Refining a minibinder against the thioesterase THEM4

The target was the acyl-coenzyme A thioesterase THEM4 from Geovibrionaceae.

Target sequence: MGIRYYLPHSSGCFICGEENTFGVDARFYVEDGCVKADLCIPARFCGFKGVVHGGIVSALLDECMGWSASVFGTKDTLCFTRNLNVKFRKNTPSETPLTLITSFSGKNRMFYESVGCIKDSEGTVYAEGFGQFIAVPADRMDETMNYLRMDPSLTYHPVFIKIYENWKSGQGG

Starting minibinder: QENPEELEEELEDLLQNIRNAIRMFLIIRKDADSDDDDFDDDDDDDFFDIFIEIFRRQINRLGDFFRRVFQ

The predicted pose of the binder on its target:
Amino acid sequence: MGIRYYLPHSSGCFICGEENTFGVDARFYVEDGCVKADLCIPARFCGFKGVVHGGIVSALLDECMGWSASVFGTKDTLCFTRNLNVKFRKNTPSETPLTLITSFSGKNRMFYESVGCIKDSEGTVYAEGFGQFIAVPADRMDETMNYLRMDPSLTYHPVFIKIYENWKSGQGG
Amino acid sequence: QENPEELEEELEDLLQNIRNAIRMFLIIRKDADSDDDDFDDDDDDDFFDIFIEIFRRQINRLGDFFRRVFQ
């Protein structure tokens, strides 16, 4: 426990894309059964001076919760968002170290559900999230997987590697 | 097919889901409780209900698992 295993990022996503020079550039990892990202959100994402736009906060929670649903929920595919709830408790400060942390909370019929929050090192919670996710259909996996990028210097979570290898072996099926 | 390894893995997953939900709830609730600002907005209306529903469902799934295994 305490070992950090990474999840892929994307090419062009405004949250995690390596080719998006104006994006947040978030990187997600698994630690202690949760999906996390270490954030320091640039001021260009503010809605008000020094305050990160609620839409950016929501997108961060959404992507991270989706990874929790994939890694701990489906375990054999990726997820698309179906429903997203965000409660904004305090203004999320820009240019400030924050932790995004999410966990899978179980399946409810076809929905894989995740919860999460954005907090600082002192334990202040700025926003809470709840999301419902659905498994990506097999015929949408190629476009989804082809958008992902990995840094070969990092160690990736075994569940994602299994998803990747299963997708790769099923390219002909 | 319900071989022992698959049953153990399923149980482990159920328990881990409950542990993670409890951990997240406690992280969020601890800040609300330790925040000296008790402008308690009664926000345990929507998000508290979400957590209660999550716990209820996971407890039910755990019960269904044991009923299936020990039938």

All structures and binding outcomes here were computed rather than measured.

Trial 1, F47Y + R57D, was predicted to weaken binding greatly compared with the starting design. Both positions lay in the binder's second helix. Phe47 had rested against the target's Asn85 to Lys87 and Glu128 to Phe130, while Arg57 had touched the target's Asn108 and formed a salt bridge with its Glu113. The variant could not be placed reliably on the target. An added hydroxyl may have fitted poorly at 47, and an aspartate could have repelled Glu113, but the two effects were not separated. Neither substitution was kept.

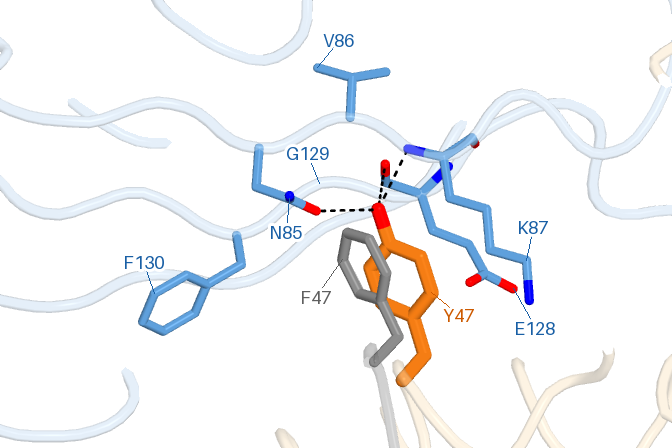
F47Y beside target Asn85 to Lys87 and Glu128 to Phe130, with the old side chain in gray, the new one in orange and the target's residues in blue. Throughout, dashed lines are the polar contacts of just the one model drawn; the text follows the consensus of the predictions, so the two can differ.

Trial 2, M24N + I28Q, came out far behind the starting design in the prediction. In the binder's first helix, Met24 had lain across the target's Ile101, Thr102, Val115 and Gly116. Ile28 had met the target's Cys117 and Glu128, with a backbone hydrogen bond to its Arg89. With amides at both positions, no dependable bound arrangement emerged. Burying polar groups without partners is costly, which may explain the loss.

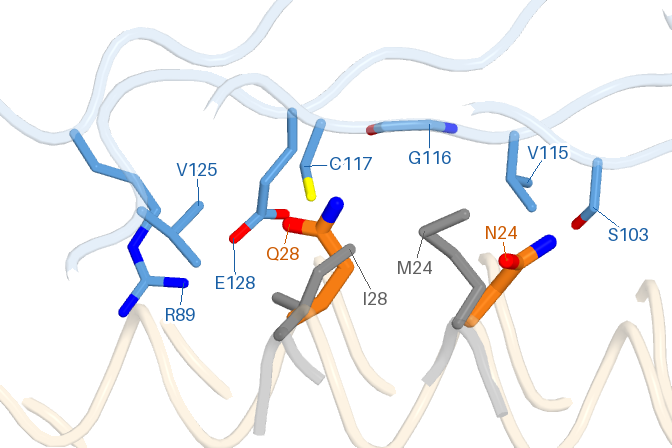
M24N + I28Q, with the variant overlaid on the earlier design's pose, near target Arg89, Val115, Cys117 and Glu128.

Trial 3, M24L + I54L, was predicted to weaken binding and was discarded. Leu24 kept most of methionine's neighbors but no longer reached the target's Thr102. Leu54, in the second helix, touched the target's Ser105 and Phe130 just as isoleucine had. Both substitutions preserved hydrophobic character, so side-chain shape probably mattered at one or both sites.

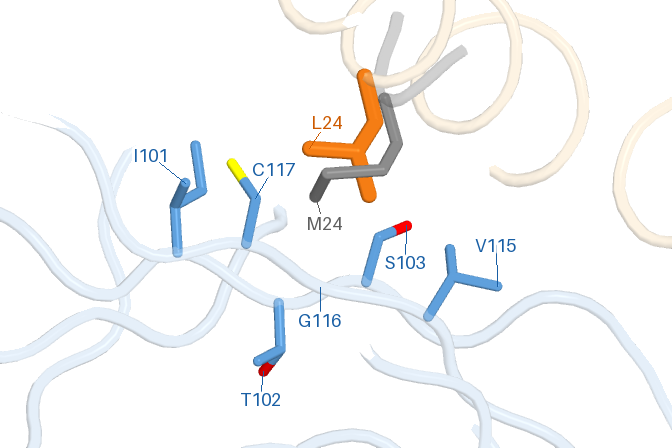
M24L among target Ile101 to Ser103 and Val115 to Cys117.

In trial 4, I54N fell behind the starting design in the prediction. Asn54 still met the target's Ser105 but lost its Phe130, suggesting that a small amide was a poor partner for that aromatic ring. Contacts also shifted elsewhere: the binder's Ile28 lost its links to the target's Arg89 and Cys117, while the binder's Asp44 gained a salt bridge to Arg89. The cost may therefore not have been purely local.

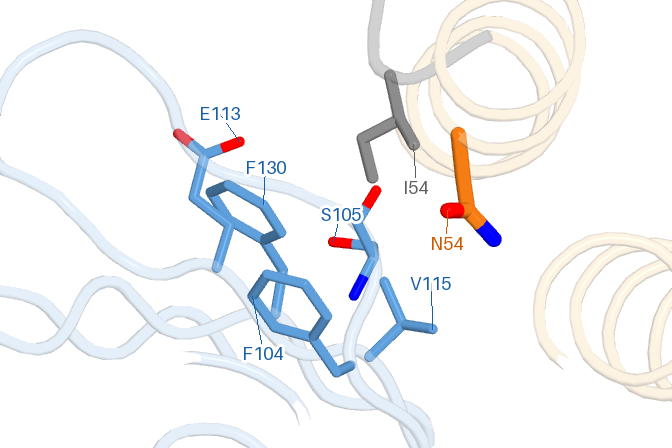
I54N near target Ser105, Val115 and Phe130.

Trial 5, I28H, left predicted binding about the same, so the starting design remained the running best. Histidine gave up the contact with the target's Cys117, stayed against its Glu128, and hydrogen-bonded to both Arg89 and Glu128. The binder's Asp45 also gained a salt bridge to the target's Lys87, while Met24 and Ile54 lost touch with the target's Thr102 and Phe130, respectively. New polar interactions may have offset the lost packing.

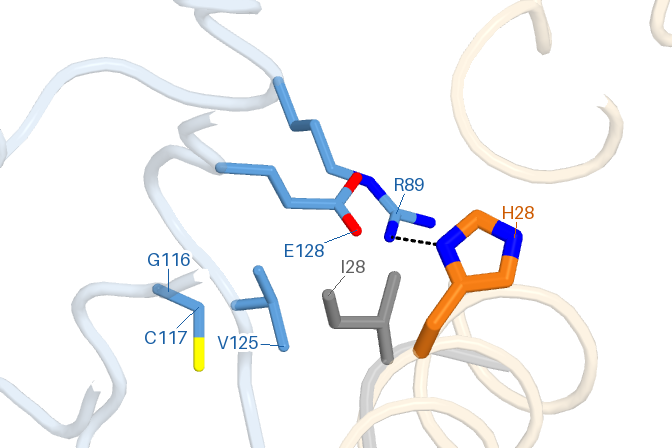
I28H beside target Arg89, Cys117 and Glu128.

Trial 6, N20Q, was predicted to strengthen binding and became the running best. In the first helix, Asn20 had hydrogen-bonded to the backbone of Gly33 in a target loop. Gln20 bonded instead to the backbone of the neighboring Asp32 and lay against Gly33. Glutamine carries the same amide on a chain one carbon longer, and that reach plausibly let it combine a hydrogen bond with a closer fit.

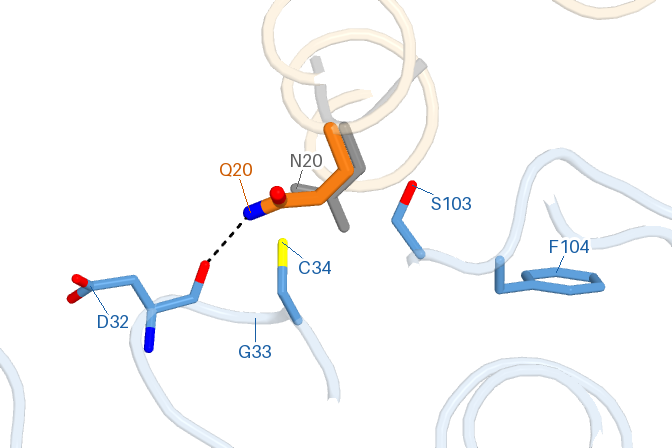
N20Q near target Asp32, Gly33 and Cys34.

With N17E + Q20R, trial 7 came out level with the running best in the prediction and was not carried forward. Glu17, in the first helix, leaned on the target's Phe104 as asparagine had. Arg20 moved the hydrogen bond from the target's Asp32 to its Gly33 backbone, stayed against Gly33 and also reached its Phe72. Another long hydrogen-bond donor thus seemed acceptable at 20, at least alongside Glu17.

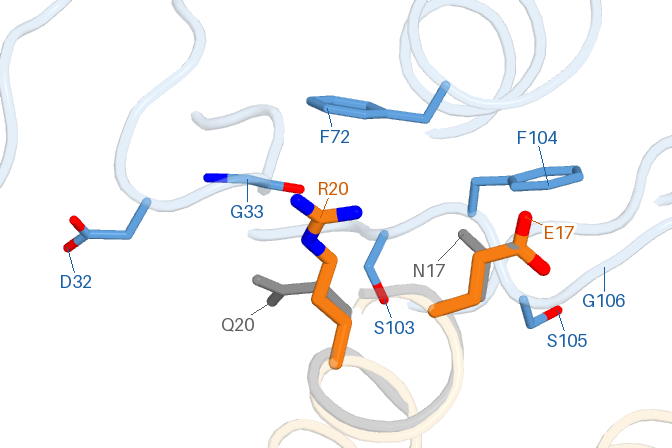
N17E + Q20R with target Asp32, Gly33, Phe72 and Phe104.

Trial 8, Q20V, weakened predicted binding, and Gln20 stayed. Valine's short, nonpolar side chain could not replace the hydrogen bond to the target's Asp32 and only grazed its Gly33, Cys34 and Ser103. The binder's Ile54 also lost contact with the target's Phe130. Taken together, the variants at 20 suggested that this loop favored a donor with enough length to settle against it.

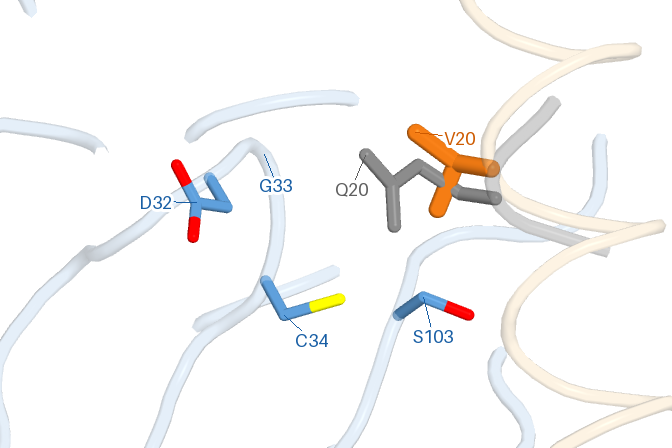
Q20V near target Asp32, Gly33, Cys34 and Ser103.

In trial 9, D31S + D44N came out ahead in the prediction, and both substitutions joined the running best. Ser31, late in the first helix, gave up aspartate's salt bridges to the target's Arg89 and Lys90. It kept the contacts with the target's Thr124 and Val125, including the hydrogen bond to the Val125 backbone. In the binder's loop, Asp44 had paired with the target's Lys87 in the running best, whereas Asn44 had no lasting partner. The binder's Met24 additionally reached the target's Cys117. Losing salt bridges does not readily explain a gain. Trimming charge from a very acidic stretch may have helped, but neither substitution was tested alone.

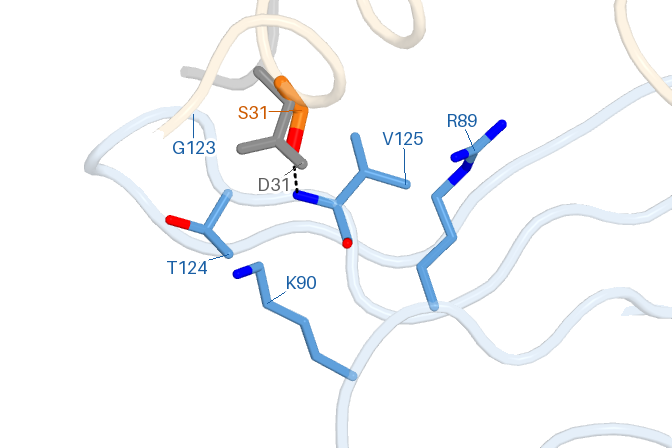
D31S beside target Arg89, Lys90, Thr124 and Val125.

Trial 10, D38G, made no appreciable difference to predicted binding and was not kept. Asp38, in the binder's loop, had formed a salt bridge with the target's Lys90, and glycine made no persistent contact. Charge pairs on flexible loops often contribute little because water competes for both partners, which may have been the case here.

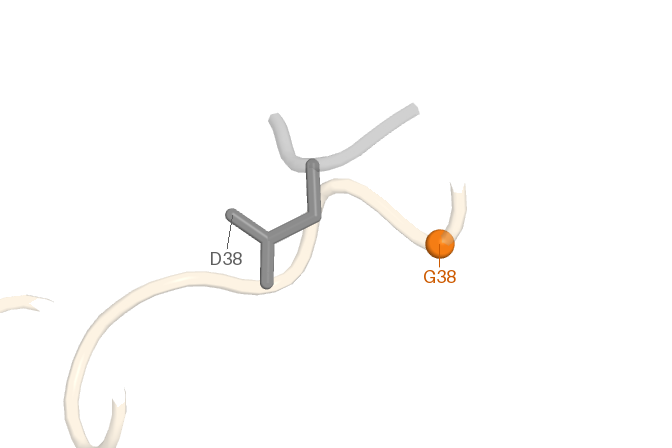
D38G, with the old binder overlaid on the new pose and no target residue near enough to draw.

Trial 11, F47Y + F51P, fell far behind the running best in the prediction. Phe47 had covered the target's strands around Lys87 and Phe130, and Phe51, a helical turn away, had touched its Val115. Neither replacement held a stable contact, and the binder's Met24 lost the target's Cys117. Proline lacks the backbone hydrogen that a helix needs and may have distorted the second helix. F47Y had also been part of the large predicted loss in trial 1, which made it suspect, although it was never tried alone.

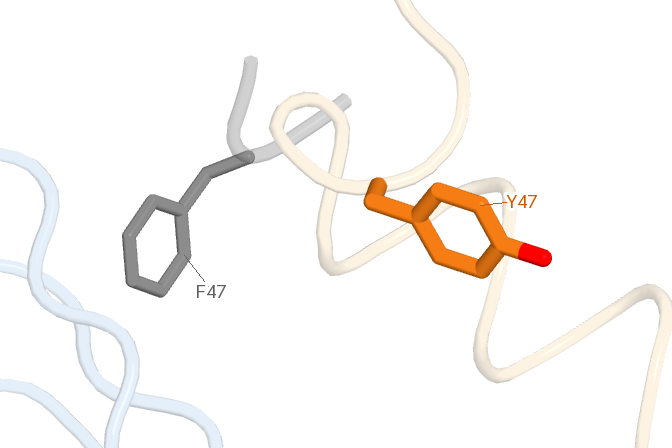
F47Y, with the old binder superimposed on the new pose and no target residue within drawing range.

For trial 12, Q58M, predicted binding was essentially unchanged, and Gln58 was retained. This second-helix glutamine had hydrogen-bonded to the backbone of the target's Ser105, whereas methionine simply rested against that residue. A nonpolar contact of similar reach apparently made up for the bond.

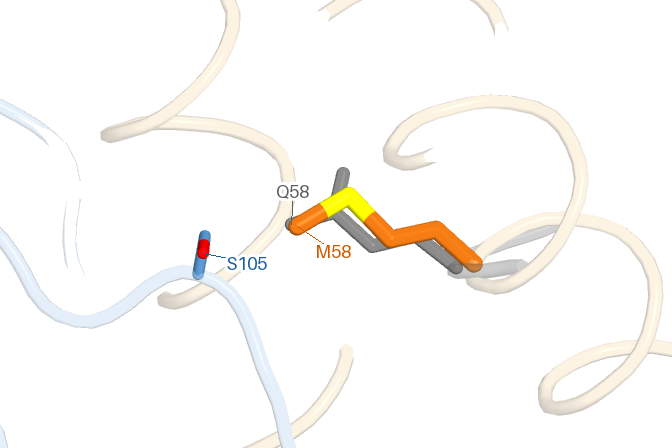
Q58M beside target Ser105.

Trial 13, R23E + R57K, was predicted to weaken binding and was set aside. Arg23, in the first helix, had hydrogen-bonded to the backbone of the target's Asp32, despite lying near the target's positively charged Lys36. Glu23 found no steady partner. Lys57 preserved both the contact with the target's Asn108 and the salt bridge to its Glu113. The contacts made position 23 the likelier cause, since a carboxylate cannot donate that hydrogen bond, but a cost from lysine could not be excluded.

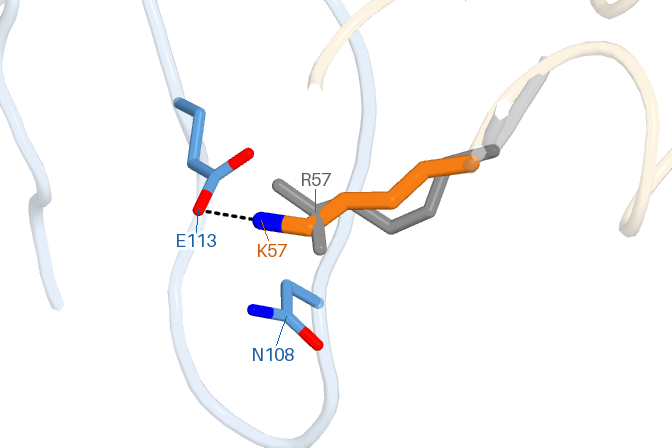
R57K with target Asn108 and Glu113.

Trial 14, A21T + F39H, came out ahead in the prediction and became the running best. In the first helix, Ala21 had made no regular contact, and Thr21 only brushed the target's Phe104 and Ser105. In the binder's loop, His39 gave up phenylalanine's contacts with the target's Arg89 and Lys90. Meanwhile, the binder's Asn17, Asp35 and Phe47 gained contacts with the target's Ser105, Lys90 and Val86, respectively. The interface may have settled more closely overall, but the contacts did not show which substitution was responsible.

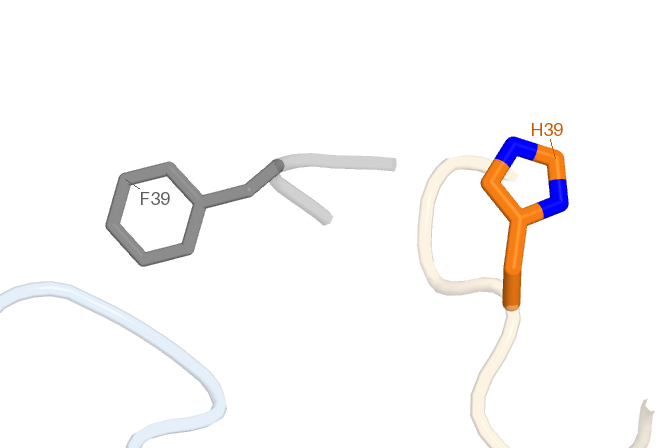
F39H, with the old binder laid over the new pose and no target residue close enough to show.

Trial 15, S34R + D37P, was about even with the running best in the prediction and was not adopted. Neither original residue had engaged the target consistently. Arg34, at the end of the first helix, added a hydrogen bond to the backbone of the target's Glu122, while Pro37 in the loop remained unengaged. The binder's Asp45 also gained a salt bridge to the target's Arg89. These extra polar contacts apparently added little.

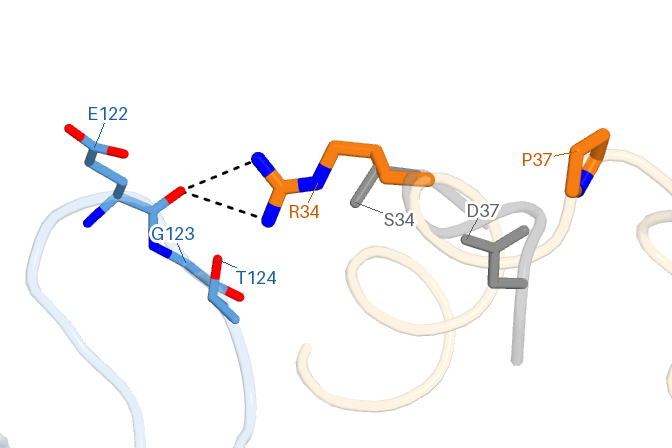
S34R + D37P with target Glu122, Gly123 and Thr124.

The best design overall came from trial 14 and carried N20Q + A21T + D31S + F39H + D44N. It came out far ahead of the starting design in the prediction, with a confidently modelled interface.

Final sequence: QENPEELEEELEDLLQNIRQTIRMFLIIRKSADSDDDDHDDDDNDDFFDIFIEIFRRQINRLGDFFRRVFQ

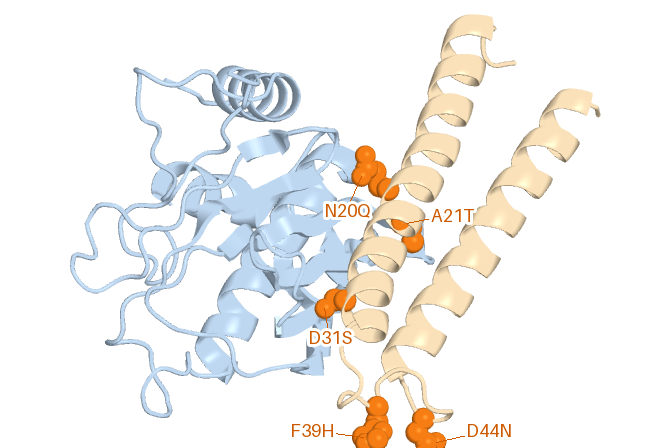
The whole final complex, with the target in pale blue, the binder in pale orange and the side chains that differ from the start as orange spheres.

Against this target, the predictions favored a binder whose two helices laid hydrophobic side chains across the target's strands. Met24 sat by the target's Ile101 and Val115, Phe47 between its Lys87 and Phe130, Phe51 on its Val115, and Ile50 and Ile54 on its Phe130. Binder position 28 accepted either isoleucine or histidine. Around this core, the favored design had long hydrogen-bond donors at 20 and 23 for the backbone of the target's Asp32 loop, and a positive residue at 57 facing its Glu113. Ser31 with Asn44, and Thr21 with His39, were favored as pairs, while individual salt bridges from the binder's loop seemed dispensable.

The predictions argued against valine at binder position 20 and asparagine at 54. With less certainty, because the substitutions came in pairs, they also argued against amides at 24 and 28 together, leucines at 24 and 54 together, tyrosine at 47, proline at 51, and acidic residues at 23 or 57.